Side-chain swaps in a nanobody against a Vagococcus NUDIX hydrolase

A leucine on a strand of the target, a NUDIX hydrolase from Vagococcus, lies against four side chains of the starting nanobody, three of them aromatic. All structures and outcomes here come from computer prediction, and none has been tested experimentally.

Target sequence: MLDIYNDKREKTGRFFSRGQQLGAGDYQLAASVALINDRSQCLLTRRHPMKKMGLMWELPGGAVELAETSQRAAIREIQEEVGYLITQPLGLLGTTRYDELALLTDVFIHYTEVELETLVLQQDEVVEARCCSFDLIAQMNEAGQVTPFDWLACQMVKEHLKDRAFSQK

Starting nanobody: EVQLVESGGGVVQPGGSLRLSCVASRIDLKFSVMAWYRQTPGNQRDWLATIFALGDTFYADSVKGRFTVSRDNAKNTVYLQMNSLRPEDTALYYCRDLIRGYWGQGTLVTVSS

Modelled complex:
């Protein structure tokens, strides 16, 4: 069972089962994590071809479960998907909304250096991981190969990085 | 209600060819990512081919060079051209809208002498 959220990212007190379609105005909550290195590259993962949106690229992440905060979900999902352990609190950038899939996504950021060769990819979920510049992410998206909800998340991250650079000058 | 309807299956001799069609209703395939799968009795579905909205294609090793996925957005249709068919290609073939998760009901292909 998962919590149903409204369009303001508030729990409604109603629940749904995985795979159940949600009516208008009802949303599932997910969490995504942008791992950013000192070259402003972001870690993306490529979905297994048997999954919905197979072979598309996305940020590591997944559904927020019952009795779980979105931060806990983000930490749990990245450990499950790529074997990376986050031991410190994540920065929350905000929430995106993708109505066609009834999906709200909390977008987190974490500054770290990821060694791709040390990652352990979850066999039936992730076929590839890559540290991508935002120019490369835009090229992937122009080719239709980035999930639409994480394209929105990646744009939020890119804007945050521009604001951070400007504010530090 | 969204439907994906496969057609074009049938009985064919080894070495023959078939073209499968997947016609969508109540969704516009123009912006969608579409894929073909097949299933034999007692086994999980196997991924065969994916075609992205802008035409990029990807294939499983087992069918690369023999199968070609294509799309005709004006007809809201995705095709699977299957050449050099073998008895092991006998299966129920499905199309899928990868964005929304819809499956077709399948079309049967039998390759036998």
């Amino acid at each position: 069972m998962l919590d149903i959220y409204n369009d303001k990212r508030e729990k409604t007190g109603r629940f749904f089962s995985r795979g159940q379609q949600l009516g208008a105005g009802d949303y599932q909550l997910a969490a995504s994590v942008a791992l950013i290195n000192d070259r402003s590259q972001c870690l993306l993962t490529r979905r297994h071809p048997m999954k919905k949106m197979g072979l598309m690229w996305e940020l590591p992440g997944g559904a927020v479960e019952l009795a779980e905060t979105s931060q806990r979900a983000a930490i749990r999902e990245i450990q499950e998907e790529v074997g990376y352990l986050i031991t410190q609190p994540l920065g929350l950038l905000g929430t995106t909304r993708y109505d066609e899939l009834a999906l709200l996504t909390d977008v987190f950021i974490h500054y770290t250096e990821v060694e791709l060769e040390t990652l352990v990819l979850q066999q039936d979920e992730v076929v590839e991981a890559r540290c991508c510049s935002f120019d490369l992410i835009a090229q992937m998206n122009e080719a239709g190969q980035v999930t639409p909800f994480d394209w929105l998340a990646c744009q939020m991250v890119k804007e945050h990085l521009k604001d951070r650079a400007f504010s530090q000058k | 209600e969204v439907q994906l309807v496969e057609s074009g299956g049938g009985v064919v001799q080894p070495g023959g060819s078939l073209r499968l069609s997947c016609v969508a209703s109540r969704i516009d395939l123009k912006f969608s990512v579409m894929a073909w799968y097949r299933q034999t009795p007692g086994n999980q579905r196997d991924w065969l081919a994916t075609i992205f909205a802008l035409g990029d294609t990807f294939y499983a090793d087992s069918v690369k060079g023999r199968f070609t996925v294509s799309r005709d957005n004006a007809k809201n249709t995705v095709y699977l051209q299957m050449n050099s068919l073998r008895p092991e290609d006998t299966a129920l073939y499905y199309c899928r809208d990868l964005i929304r998760g819809y499956w077709g009901q399948g079309t049967l292909v039998t390759v036998s002498s």

Numbering is sequential along each chain and follows no antibody scheme. The leucine is the target's Leu55, which meets the binder's Trp47, Thr50, Phe52 and Phe58. Each design is made from, and compared with, the best so far, called the template. All swaps are in the binder.

(1) Val33Gln + Phe52Tyr + Asp56Asn + Gly101Ala renders the binder far less sticky in the prediction, with no reliable pose. In the template, Phe52 of CDR2 lies against the target's Leu55, Met56, Gly144 and Gln145, and binder Asp56 hydrogen-bonds to that glutamine. Binder Val33 and Gly101 only graze the target. Added polar groups may suit the greasy patch poorly, but no single swap can be blamed.

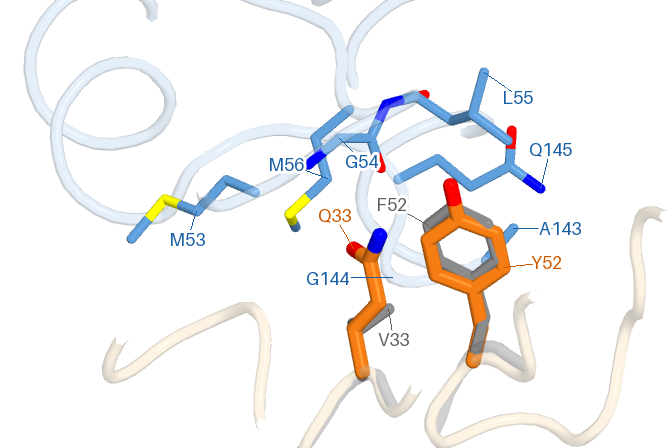
Phe52Tyr and Val33Gln laid onto the template's pose near target Leu55, Met56 and Gln145, with old side chains gray, new ones orange and target residues blue. Here and below, any dashes link polar atoms that lie close in one sampled model; some don't hold up in repeat predictions, and the text doesn't count them.

(2) In the Leu54Trp variant, the predicted bond with the target is much weaker than in the template. Leu54, in CDR2, rests on the target's helical Ala143, whereas the variant cannot be placed with confidence. The indole may be too bulky to sit beside this helix.

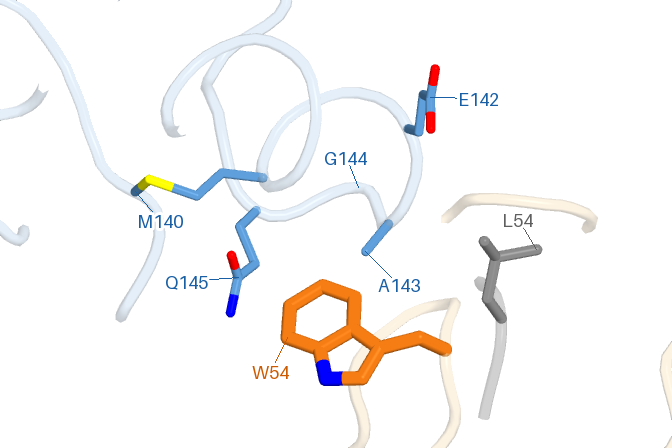
Leu54Trp beside target Glu142, Ala143 and Gly144.

(3) Carrying Phe58Ile, the modelled complex appears less stable than the template, and its pose is uncertain. Phe58 of CDR2 covers the target's Leu55. Isoleucine is also hydrophobic, so the flat shape and reach of the ring probably matter.

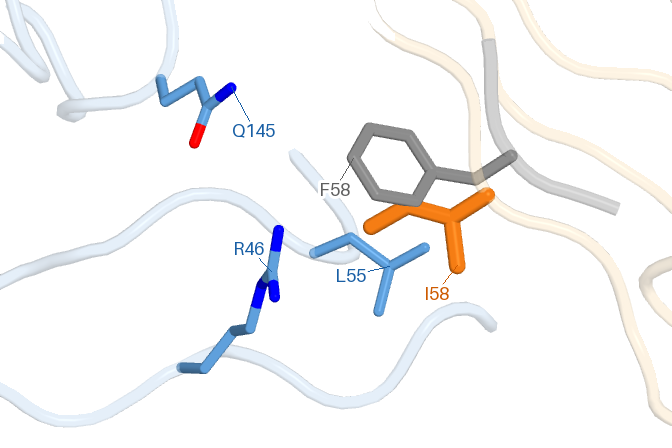
Phe58Ile with target Arg46, Leu55 and Gln145.

(4) Leu54Phe + Phe58Ser + Arg96Leu + Tyr102Trp is predicted to make the binder far less sticky, and no dependable pose emerges. The swaps put a ring beside the target's Ala143, take one off its Leu55, and remove the CDR3 arginine that hydrogen-bonds to the backbone of its Met50. Binder Tyr102 only brushes target Gln21 in the template. The four effects cannot be separated.

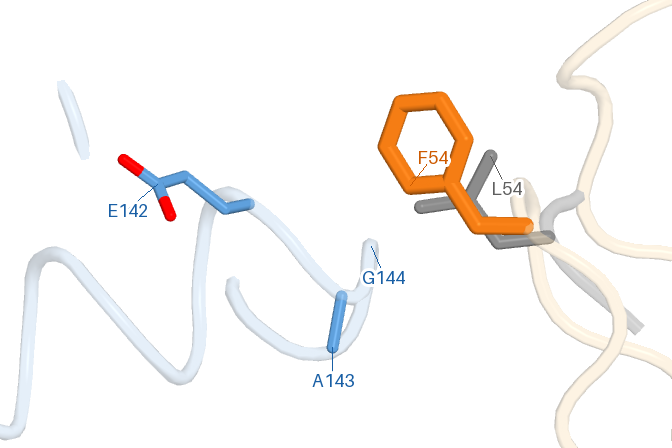
Leu54Phe near target Glu142, Ala143 and Gly144.

(5) In the Asp56Tyr + Phe58His + Arg96Lys + Ile99Leu variant, the computed bond is much weaker, again without a trustworthy pose. The original residues touch the target's Gln145, Leu55, Met50 and Met56, respectively. Some of these swaps look conservative, but together they disturb both the CDR2 and CDR3 sides of the interface.

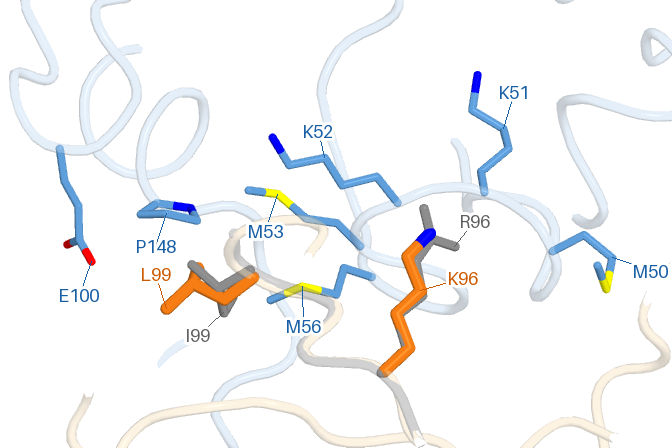
Ile99Leu and Arg96Lys laid onto the template's pose near target Met50, Lys52, Met56 and Pro148.

(6) Carrying Leu98Gln, the complex appears more stable in the model, and this design becomes the template. The CDR3 residue keeps its backbone-to-backbone hydrogen bond with target Met53 but stops leaning on target Gly54. Binder Arg96 trades its hydrogen bond to target Met50 for packing against target Lys52. A polar side chain may suit this loop edge better, though the contacts do not clearly explain the gain.

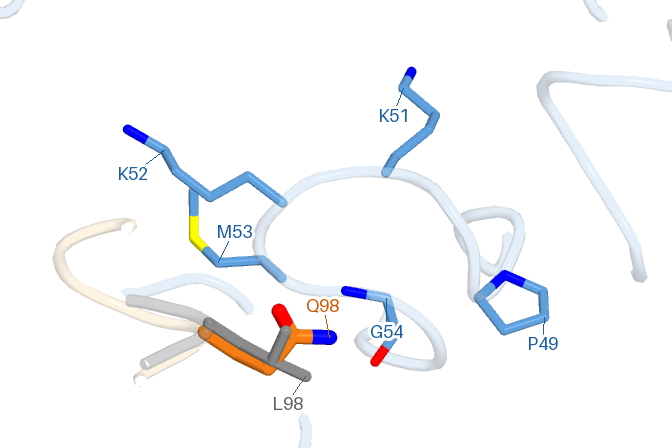
Leu98Gln beside target Lys52, Met53 and Gly54.

(7) Phe58Tyr leaves the binder about as sticky as before in the prediction, and the template stays. The ring now lies against the target's Arg46 as well as its Leu55, whichever residue is present. Tyrosine adds a hydrogen bond to that arginine, which may only repay the cost of taking both groups out of water.

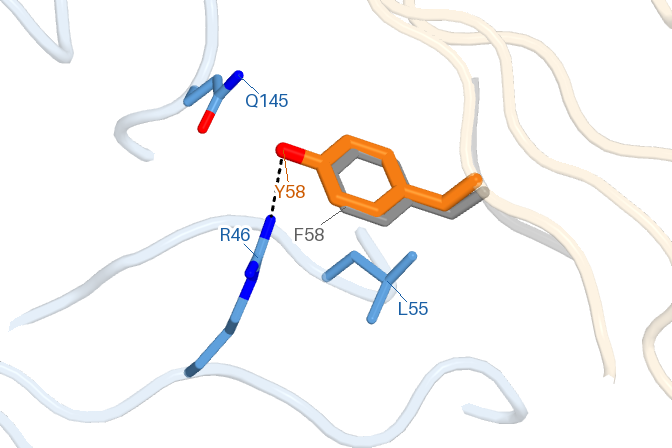
Phe58Tyr with target Arg46, Leu55 and Gln145.

(8) In the Arg96Trp variant, the bond is predicted to be much weaker, and the binder finds no convincing position. Arg96 runs alongside the target's Lys52 in the template. A rigid, broad indole probably cannot follow this loop as a slender, flexible arginine does.

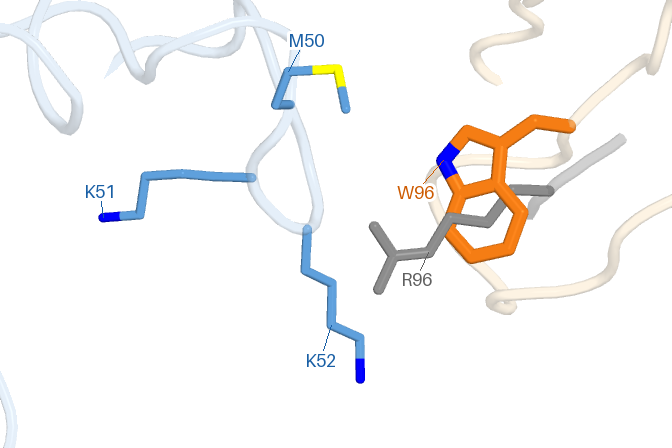
Arg96Trp near target Met50, Lys51 and Lys52.

(9) Carrying Phe52Val, the computed complex appears far less stable and has no well-defined pose. The template's phenylalanine spans the target's Leu55, Met56 and Gln145. Valine is presumably too short to bridge them, leaving a gap in the middle of the interface.

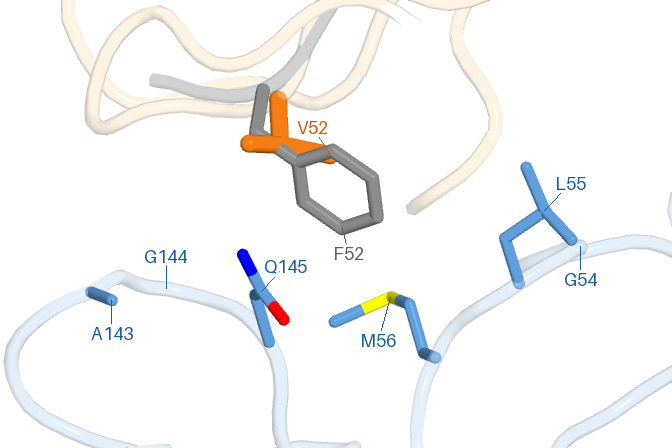
Phe52Val laid onto the template's pose among target Leu55, Met56, Gly144 and Gln145.

(10) Gly101Tyr renders the binder less sticky in the model. The CDR3 glycine hardly reaches the target's Lys52, whereas tyrosine packs against it. Binder Arg96 leaves that lysine and hydrogen-bonds to the backbone of target Lys51, while binder Phe52 loses touch with target Met56. The new contact seems to come at the expense of better ones.

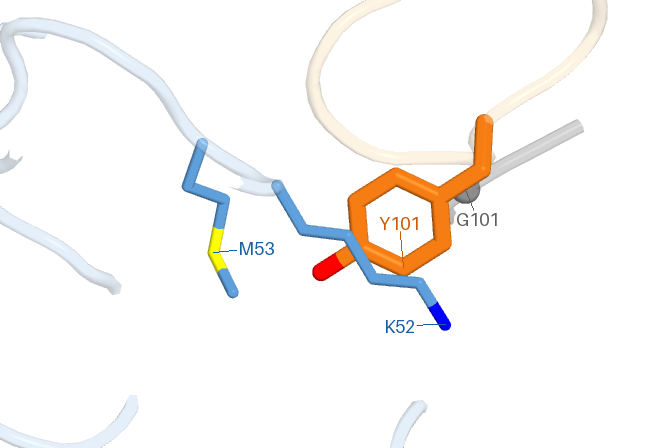
Gly101Tyr beside target Lys52 and Met53.

(11) In the Ala53Lys variant, the predicted bond is stronger, and the swap is carried forward. Alanine at this CDR2 position has no lasting contact, but lysine reaches the target's Ala143 and Gly144 at the end of a helix. Its long chain adds packing, and its positive charge may suit the helix's partially negative C-terminal end.

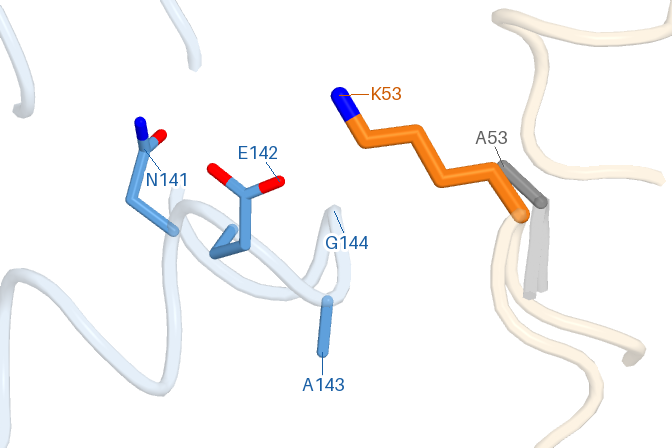
Ala53Lys with target Glu142, Ala143 and Gly144.

(12) Carrying Phe58Tyr + Arg100Phe, the modelled complex appears more stable, and both swaps enter the template. Binder Tyr58 again adds a hydrogen bond to target Arg46. In CDR3, a salt bridge to the target's Glu100 gives way to a ring lying on that glutamate and the neighbouring Leu101. Since Phe58Tyr alone is neutral in design 7, the new packing is the likelier source of the gain, although that comparison uses an earlier template.

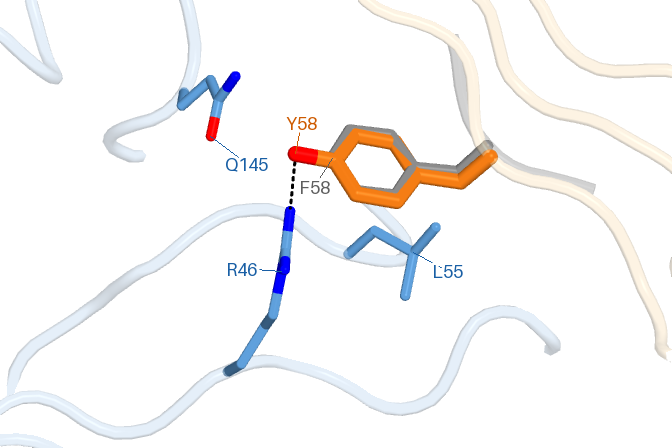
Phe58Tyr near target Arg46, Leu55 and Gln145.

(13) Lys30Arg + Ser32Leu + Val33Pro + Asp56Ile makes the binder stickier in the prediction, and all four are kept. In CDR1, positions 30 and 32 have no steady contact before or after, while proline settles on the target's Met56, which valine only skims. Binder Ile56 gives up the hydrogen bond to target Gln145 and makes only faint contact. Elsewhere, binder Trp47 gains target Met50, and binder Lys53 hydrogen-bonds to the backbone of target Glu142. The fit may be snugger overall, but the credit cannot be divided.

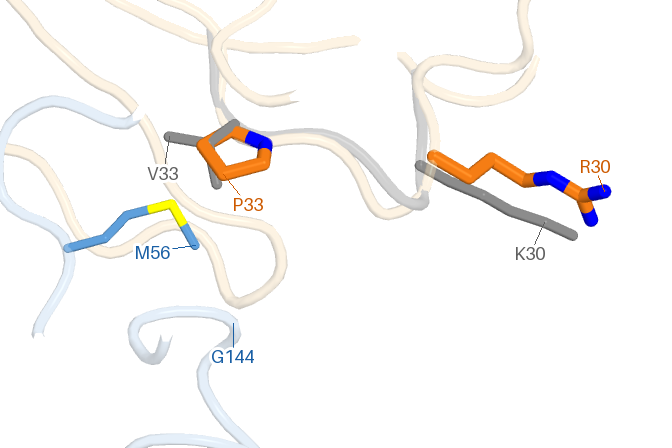
Val33Pro and Lys30Arg, shown with target Met56 and Gly144.

(14) In the Phe100Tyr variant, the computed bond is about as strong as in the template, which is retained. The ring stays on the target's Leu101 but no longer packs against its Glu100. This suggests that the leucine is the more useful partner.

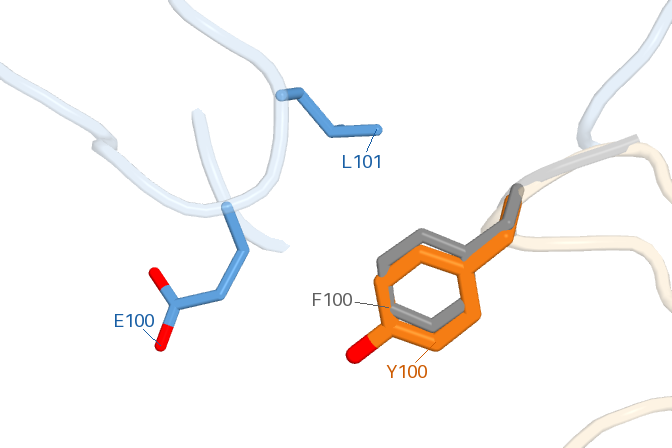
Phe100Tyr with target Glu100 and Leu101.

(15) Carrying Leu54Val, the predicted complex appears about as stable as the template, and the swap is not adopted. Valine rests on the target's Ala143 just as leucine does, so the extra carbon seems dispensable.

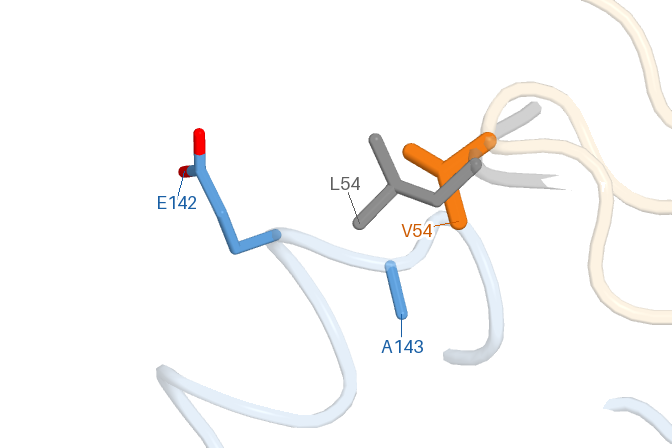
Leu54Val beside target Glu142 and Ala143.

(16) Leu54Lys renders the binder no more or less sticky in the model, so leucine stays. Lysine leaves the target's Ala143 and only grazes its Glu142, forming no salt bridge despite the opposite charges. The side chain probably remains largely in water.

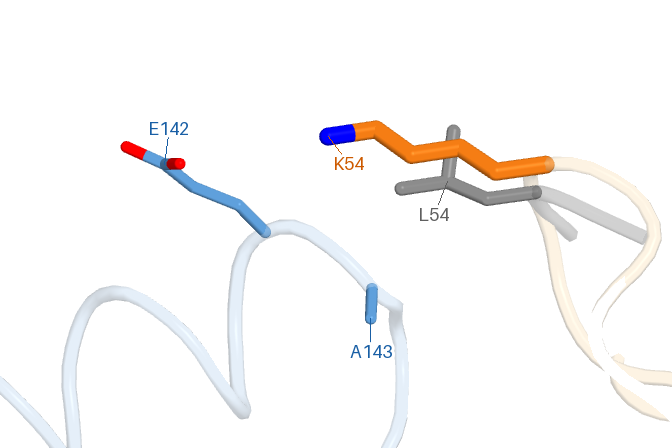
Leu54Lys near target Glu142 and Ala143.

(17) In the Leu54Gly variant, the predicted bond is about as strong as before, and the template is unchanged. Glycine has no lasting target contact, and binder Lys53 loses its hydrogen bond to target Glu142. Meanwhile, binder Ile99 reaches target Leu101 and binder Tyr102 hydrogen-bonds to target Gln21. These shifts may offset one another, and packing at binder position 54 looks optional.

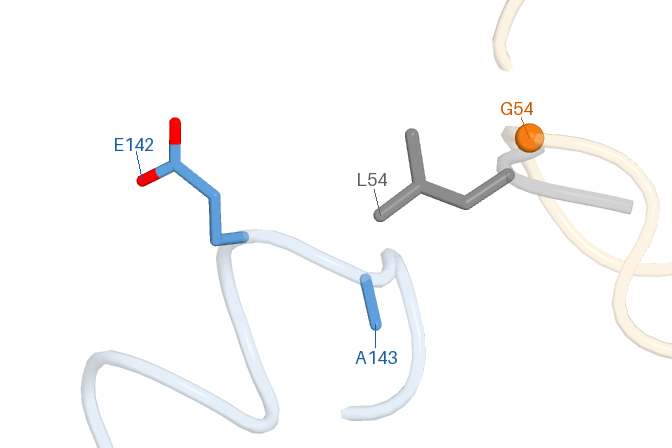
Leu54Gly with target Glu142 and Ala143.

(18) Carrying Pro33Asp + Phe52Gly, the modelled complex appears far less stable, with no credible pose. Both original residues lie on the target's Met56, and the phenylalanine also covers its Leu55, Gly144 and Gln145. Losing the ring could be enough, judging by design 9, though a charge beside the methionine may add to the damage.

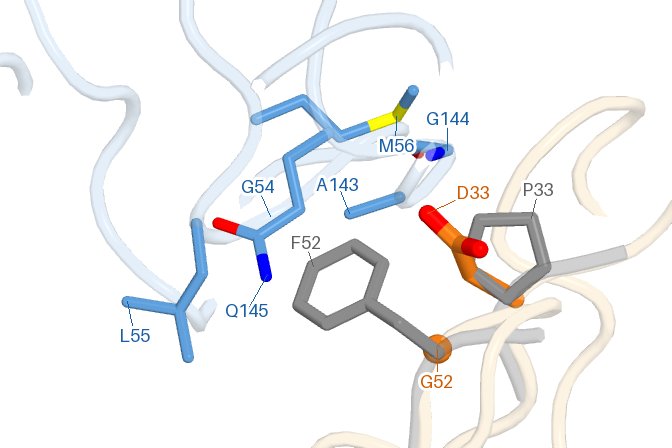
Phe52Gly and Pro33Asp laid onto the template's pose near target Leu55, Met56 and Gln145.

The best overall is design 13, which has a confidently modelled interface and is predicted to bind far better than the start. It carries Lys30Arg + Ser32Leu + Val33Pro + Ala53Lys + Asp56Ile + Phe58Tyr + Leu98Gln + Arg100Phe.

Final nanobody: EVQLVESGGGVVQPGGSLRLSCVASRIDLRFLPMAWYRQTPGNQRDWLATIFKLGITYYADSVKGRFTVSRDNAKNTVYLQMNSLRPEDTALYYCRDQIFGYWGQGTLVTVSS

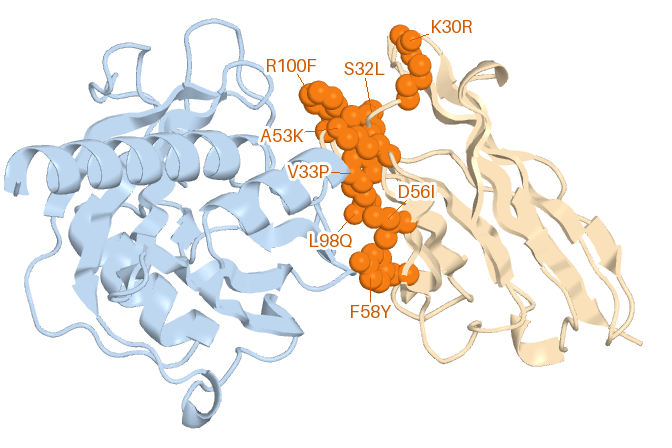
The whole final complex, with the target pale blue, the binder pale orange and side chains that differ from the start as orange spheres.

Against this target, the predictions favor an aromatic cover over its Leu55 and Met56. On the binder, that means phenylalanine at 52 and phenylalanine or tyrosine at 58, with Pro33 and Ile99 also meeting the methionine. The framework's Tyr37 and Trp47 hold the target's Pro49 and Met50, though neither is varied here.

Around this core, the predictions favor a lysine at binder position 53 to reach the helix end, and a ring at binder position 100 against the target's Leu101. Along the target's Lys52 and Met53, they favor binder Arg96 and Gln98, the latter bonding through its backbone. Binder position 54 tolerates small or flexible side chains. The changes to avoid are losing the ring at binder position 52 or 58, and adding a bulky one at 54, 96 or 101.